Q: The target is the DUF3617 domain-containing protein from Phreatobacter, and the binder is a 77-residue minibinder. What are the two starting sequences?

A: They are these.
Target: MRRLFILLLALSPTPVAFAQTTGDTLPTRRAGQWDIRMQMEGRDGGPEIVARVCTDAETERLLMAHAMGGMGLSCRRNEVRRVGADYRIETDCDLGGMRSQSTAVASGDFQTAYTMRIEGSVAMPGRPVQKTLMVQQARWVGAACTGGMVPGDMETAGQRFNVRNLPRMSN
Starting binder: MSAYAFEIILFHILAVLLEGAEENDDDYEDALEFFEDKIKKLSDSSDDDDSHGFVTIFKIMFNAFKDQLRKYKRRRR

The two are predicted to dock like this:
């Protein structure tokens, strides 16, 4: 009854899953103006933050390049997967000494509206890890941007900048 | 990947900073100074770092939100 060989290698297959981009991407947003409303959950609705984005295909490509490390991001994980009609986005990035981890579920047609529910945490040196739950609601306003915005413009609370012409963006 | 990932990360960091400042108005300025210092050190160590673009966007967005959030937040008791 002791015929057990020394072949008890506890070889659990450990798939080494590194943070890498899959082949999936979110749909490109329809060109034009998007109004984005953002709210943190769990705070009696909390403050609503409104952003306006004027975008086109070139702007979307530039923003994607920035998310891939063009702005000092160092991402161990930056994945998008389609889950039925929805998209799951997983990020794990280091941003100037802050480690940001998030899981988001994006839903909608991305042509007239989308909603993004984002759950995550941020760790900063000398501060406790903070967890957040945020909902973004985006609506397409029209192909012509309002308020004199041009493609690449983002505006919130009366502040406007253009992602195509940011100061100190090398290359 | 997409442009949404950039916005997710940006807004996530902003949300954390704004929530962390809920109890203390100085938290906005402390967190901003901390972040600017880190980015400045990274820029000094390498000239191929594009983190200046993120700092610029972050500073613009942070300044835009802090005034709105202060008006929204109830006063400290």
């Amino acid at each position: 009854m002791r015929r057990l060989f020394i072949l008890l290698l506890a070889l659990s297959p450990t798939p080494v899953a590194f943070a890498q981009t899959t082949g999936d991407t979110l749909p490109t947003r329809r060109a034009g103006q998007w109004d984005i409303r953002m709210q943190m959950e769990g705070r009696d609705g909390g403050p609503e933050i409104v952003a306006r984005v004027c975008t086109d295909a070139e702007t979307e490509r530039l923003l994607m390049a920035h998310a891939m490390g063009g702005m000092g991001l160092s991402c161990r994980r930056n994945e998008v997967r389609r889950v039925g009609a929805d998209y799951r986005i997983e990020t794990d990035c280091d941003l100037g000494g802050m480690r940001s981890q998030s899981t988001a579920v994006a839903s909608g047609d991305f042509q007239t509206a989308y909603t993004m529910r984002i759950e995550g945490s941020v760790a900063m040196p000398g501060r406790p890890v903070q967890k957040t739950l945020m909902v973004q609601q985006a609506r397409w306003v029209g192909a012509a941007c309002t308020g004199g915005m041009v493609p690449g413009d983002m505006e919130t609370a009366g502040q406007r900048f253009n992602v195509r012409n940011l100061p100190r963006m090398s290359n | 990947m997409s442009a949404y990932a950039f916005e997710i990360i940006l807004f996530h960091i902003l949300a954390v900073l704004l929530e962390g400042a809920e109890e203390n108005d100085d938290d906005y300025e402390d967190a901003l100074e901390f972040f600017e210092d880190k980015i400045k050190k990274l820029s000094d160590s390498s000239d191929d770092d594009d983190s200046h673009g993120f700092v610029t966007i972050f500073k613009i967005m942070f300044n835009a939100f802090k005034d709105q959030l202060r008006k929204y937040k109830r006063r400290r008791r």
Every structure and every effect discussed here is computed, read from predicted models of the interface, and none is a laboratory measurement.

Q: The first variant carries two mutations in the binder's helix 3, H52D and I57F. What happens?

A: In the starting design, H52 only grazes the target's P167, while I57 packs against the target's F161 and L166. The predicted effect is neutral, so the starting design remains the incumbent. F57 reaches a wider set, M154, T156, Q159, R160 and F161, but D52 has no lasting contact and the whole pose shifts. The broader aromatic contact may be offset by contacts that I60 and M61 lose with F161.

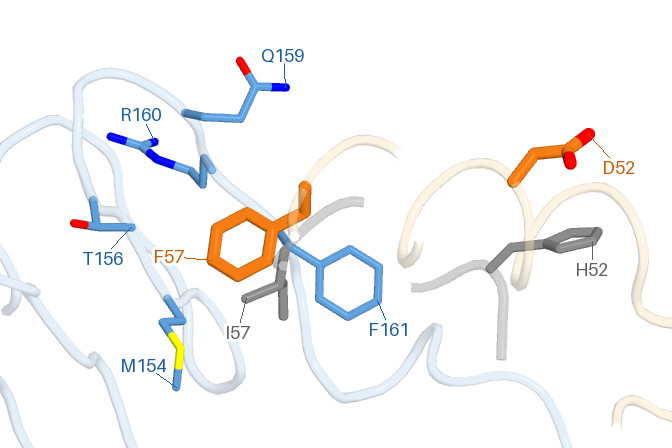
I57F and H52D, with the old side chains in gray, the new ones in orange and the target's M154, T156, Q159, R160 and F161 in blue. In every panel, a dashed line is a polar contact in that particular model; the description keeps to bonds found in a majority of the models.

Q: Next is I39M, in the binder's helix 2.

A: I39 has no lasting contact with the target. The variant scores level with the incumbent, which stays. M39 does reach the target's L95, one oily side chain against another. Elsewhere, though, M1 lets go of N78 and E19 loses its salt bridge with R43, which may cancel the gain.

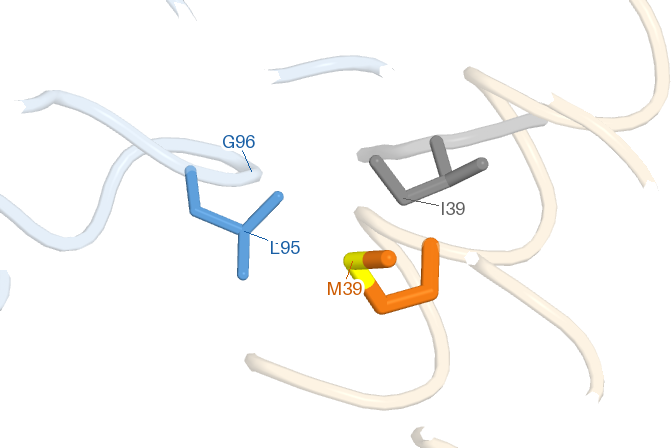
I39M beside the target's L95 and G96.

Q: What about A15S in helix 1, together with Q68E and L69E in helix 3?

A: A15 packs on the target's M40 and T132, Q68 on A157 and L69 on P47. By the score the trio is neither superior nor inferior, and none of it is carried forward. S15 keeps M40 and hydrogen-bonds to T132, E68 still packs on A157, and E69 is left with only a light touch on P47. The new polar contact may make up for the weaker one at 69, but the three changes can't be separated.

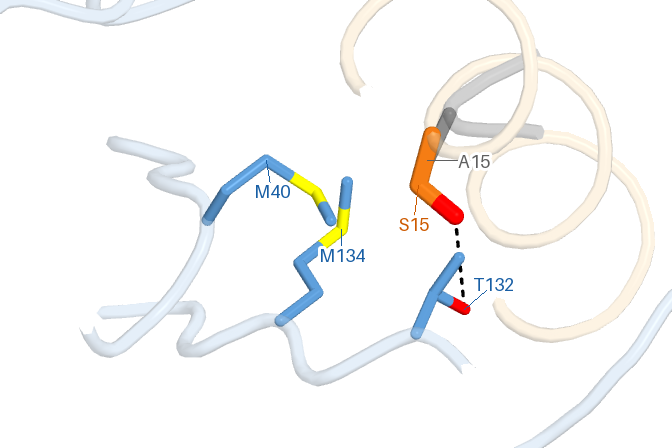
A15S beside the target's M40, T132 and M134.

Q: Now A31L alone, in helix 2.

A: A31 makes no steady contact with the target. The mutation is expected to give a much stronger binder, and it becomes the new incumbent. L31 packs on the target's R127, and the pose shifts, with H12 now hydrogen-bonding to T132 and I9 packing on C93. A larger hydrophobic side chain probably helps by covering the carbon chain of R127, though the shift may account for part of the gain.

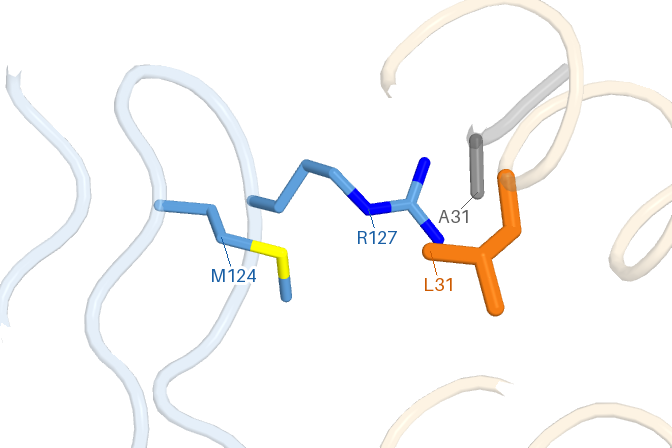
A31L beside the target's M124 and R127.

Q: With A31L in place, what does E19Q in helix 1 do?

A: E19 packs on the target's M40 and forms a salt bridge with R43. The predicted effect is close to nil, and the incumbent keeps E19. Q19 gives up the salt bridge but hydrogen-bonds to the side chain of Q130 and the backbone of K131. One polar arrangement seems to replace another at little cost.

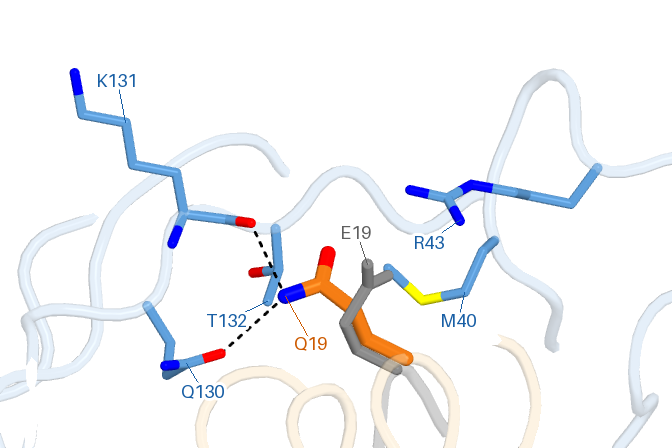
E19Q beside the target's M40, R43, Q130, K131 and T132.

Q: And G53F, at the start of helix 3?

A: G53 has no side chain to offer and merely brushes the target's M71 and L166. The variant is predicted to bind about as well as the incumbent, which is kept. F53 packs on L63, H66, V163 and L166, a sizeable new contact. Meanwhile I9 loses L73 and C93, so the aromatic ring may gain at one spot what is lost at another.

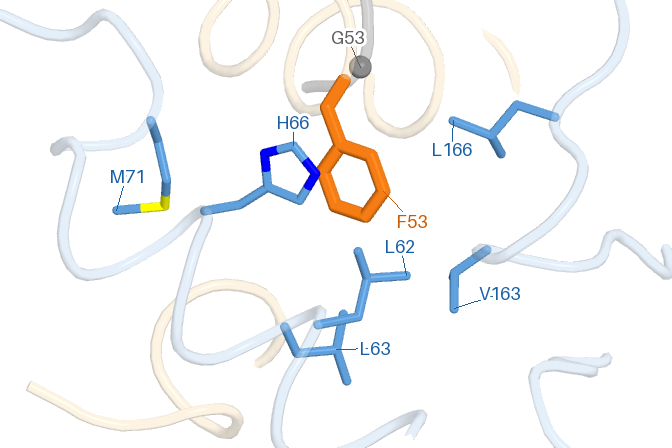
G53F beside the target's L62, L63, H66, M71, V163 and L166.

Q: The next variant changes three positions on helix 1: F6Y, I9V and F11N.

A: F6 packs on the target's L63, H66 and A67, I9 on L73 and C93, and F11 on M38. Together they make a better predicted binder, and all three are carried forward. Y6 now packs on M71, L73 and L95. V9 keeps L73 and C93 and adds L95 and S100, while N11 still packs on M38. E22 and E23 also form salt bridges with R43. A smaller V9 may fit this hydrophobic patch more closely, but the mutations arrive together and none can claim the gain.

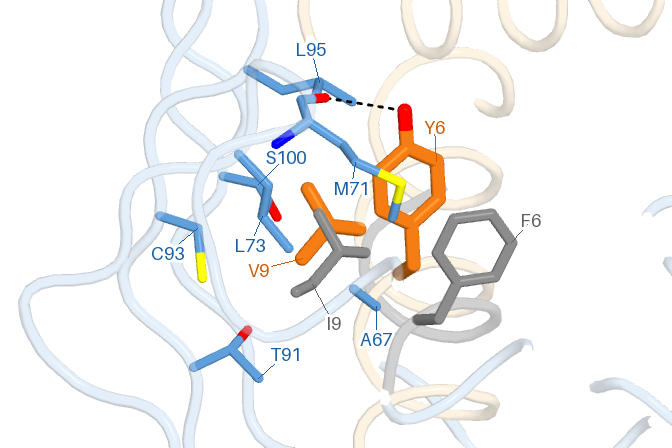
I9V and F6Y beside the target's A67, M71, L73, T91, C93, L95 and S100.

Q: Does G53F fare differently on this new incumbent?

A: G53 now has only slight contact with the target's P167 and M169. Once more the score hardly moves, and G53 stays. F53 packs on L63, H66, M71, V163 and L166, but Y6 loses L73 and L95, and V9 loses L95. As before, the added ring appears to disturb neighbouring hydrophobic contacts.

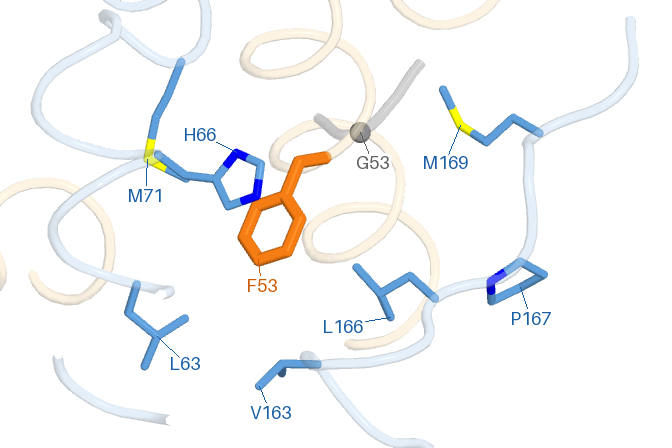
G53F on the newer incumbent, beside the target's L63, H66, M71, V163, L166, P167 and M169.

Q: What does L18N, in helix 1, do?

A: L18 packs on the target's Q39, M40, P47 and I49. The mutant is a poorer predicted binder, so L18 stays. N18 holds on to M40 and P47 but loses Q39 and I49. A shorter, polar side chain is probably a weaker match for this largely hydrophobic patch. As the only change made, L18N bears the loss itself.

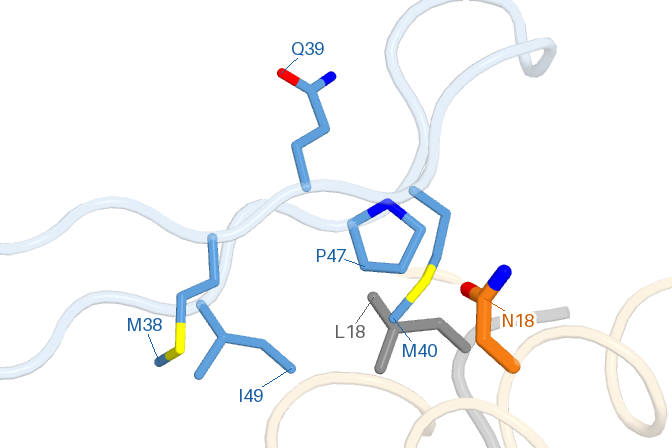
L18N beside the target's M38, Q39, M40, P47 and I49.

Q: Then comes a trio: E7D in helix 1, with I60L and Y72I in helix 3.

A: E7 forms a salt bridge with the target's R29, I60 packs on F161, and Y72 packs on G46 and P47. The trio is expected to be a much weaker binder and is dropped. D7, one carbon shorter, loses R29, L60 keeps F161 and adds P167, and I72 keeps only P47. Y6 and V9 also lose contacts with L95. These contacts don't show which mutation does the damage.

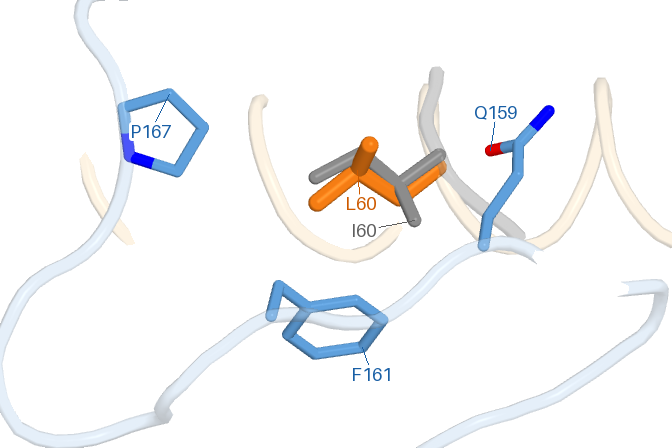
I60L beside the target's Q159, F161 and P167.

Q: How about N11E and V16F, both on helix 1?

A: N11 packs on the target's M38, and V16 on V122, M124 and Q130. The predicted effect is strongly negative, and the incumbent stands. Yet E11 keeps M38 and adds a hydrogen bond to Q136, and F16 touches the same three residues as V16. The direct contacts therefore don't explain the drop. One possibility is that the bulkier F16 crowds its surroundings, since Y6 and L10 both lose L95.

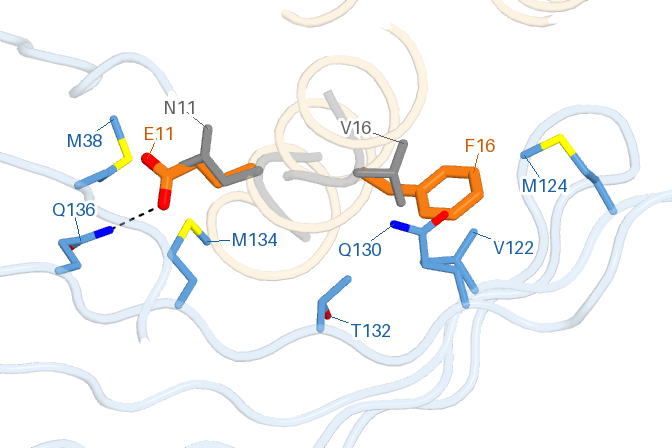
V16F and N11E beside the target's M38, V122, M124, Q130, T132, M134 and Q136.

Q: Next, E7Q in helix 1, K38N in helix 2 and I60Y in helix 3.

A: E7 again holds the target's R29 by a salt bridge, K38 hydrogen-bonds to the backbone of G96 and packs on M98, and I60 packs on F161. This variant comes out on a par with the incumbent, which is unchanged. Q7 loses R29, and N38 keeps the bond to G96 but not M98. Y60 gains much: packing on M154, Q159, R160 and F161, plus hydrogen bonds to T156 and nearby backbone. Those polar and aromatic contacts may pay for the lost salt bridge.

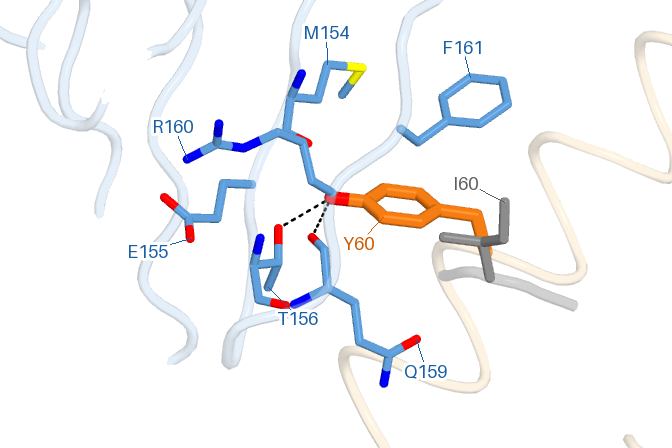
I60Y beside the target's M154, E155, T156, Q159, R160 and F161.

Q: What of A3M in helix 1 with I57E in helix 3?

A: A3 only skims the target's L63 and M64, while I57 packs on L166. The pair is far inferior by the score and is rejected. M3 packs on L63, and E57 touches F161 and L166, but the pose shifts and Y4 loses R29. A charged side chain beside F161 and L166 is a plausible cause, though A3M can't be cleared.

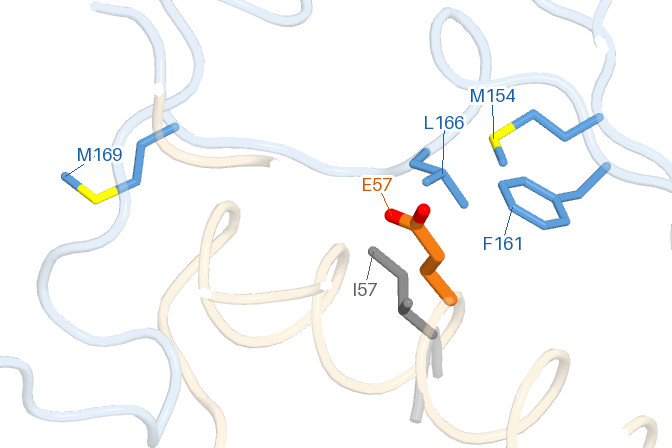
I57E beside the target's M154, F161, L166 and M169.

Q: E19Q returns, now joined by A64G in helix 3.

A: E19 here makes only light contact with the target's M40, and A64 packs on T156. The predicted effect is positive, and both mutations enter the new incumbent. Q19 again hydrogen-bonds to Q130 and the backbone of K131, while G64 has only loose contact with T156, A157 and Q159. Y6 moves from M71, L73 and L95 to F161 and V163. E19Q was neutral alone on an earlier incumbent, so A64G or the combination may matter more, but the contacts don't settle it.

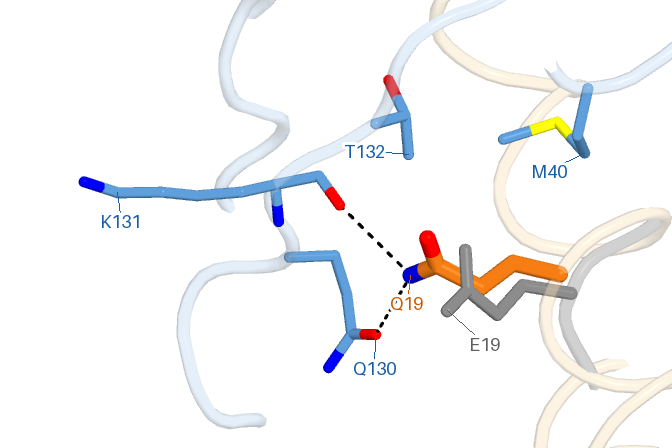
E19Q beside the target's M40, Q130, K131 and T132.

Q: And A3P, near the start of helix 1?

A: A3 packs on the target's L63. The change leaves the predicted binding essentially where it was, and A3 is retained. P3 packs on L63 and M64, but N11 loses M38. Both side chains are small and nonpolar, which may be why little changes.

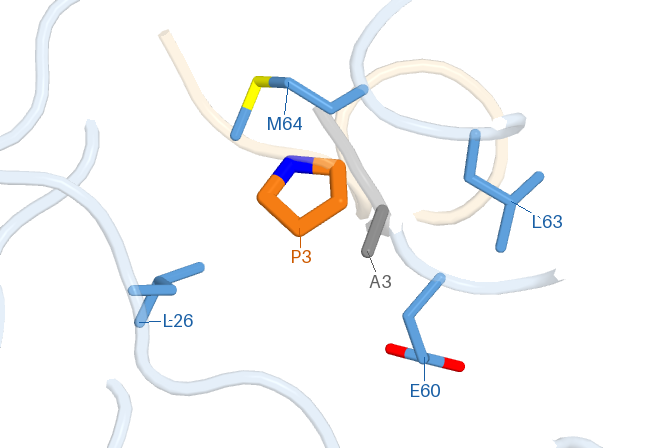
A3P beside the target's L26, E60, L63 and M64.

Q: Which design is best overall?

A: It is the incumbent set by E19Q+A64G. It also carries A31L, F6Y, I9V and F11N, and it is predicted to bind far better than the starting design.
Final binder: MSAYAYEIVLNHILAVLLQGAEENDDDYEDLLEFFEDKIKKLSDSSDDDDSHGFVTIFKIMFNGFKDQLRKYKRRRR

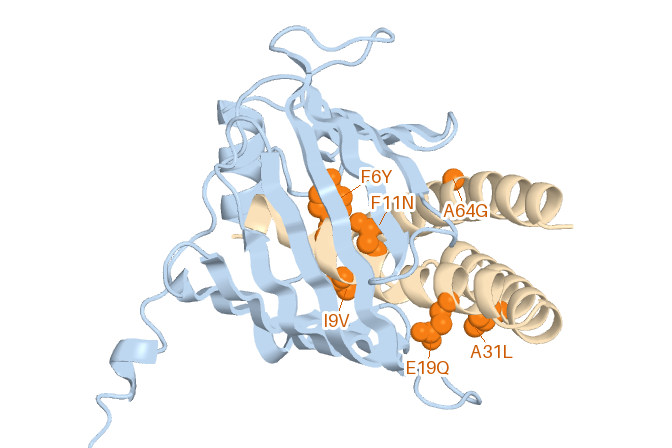
The whole final complex, with the target in pale blue, the binder in pale orange and the side chains that differ from the start as orange spheres.

Q: So what does this target want from a binder?

A: The predictions favor a hydrophobic core with polar contacts around it. On helix 1, L18 is the clearest case: a leucine suits the target's M40, P47 and I49, and asparagine there is expected to weaken binding. V9 and I13 cover the strand residues around L95, and V16 sits on V122 and M124, where phenylalanine came with a large loss, though N11E was changed too.

On helix 2, position 31 favors a leucine against R127, the largest gain from a single mutation. On helix 3, I57 and I60 meet F161. Aromatic replacements at either were tolerated in combination, while a glutamate at 57 came with a large loss, shared with A3M.

At the edges, E22 and E23 pair with R43, and D27 with R127, though none of these was tested. Position 19 accepts glutamate or glutamine. E7 pairs with R29, but that salt bridge doesn't look indispensable, since E7Q came out level alongside I60Y and K38N.

What to avoid is a polar side chain in the hydrophobic patch at 18 and, more tentatively, a charge at 57. Extra contact is no guarantee either: G53F added plenty on two incumbents and improved neither.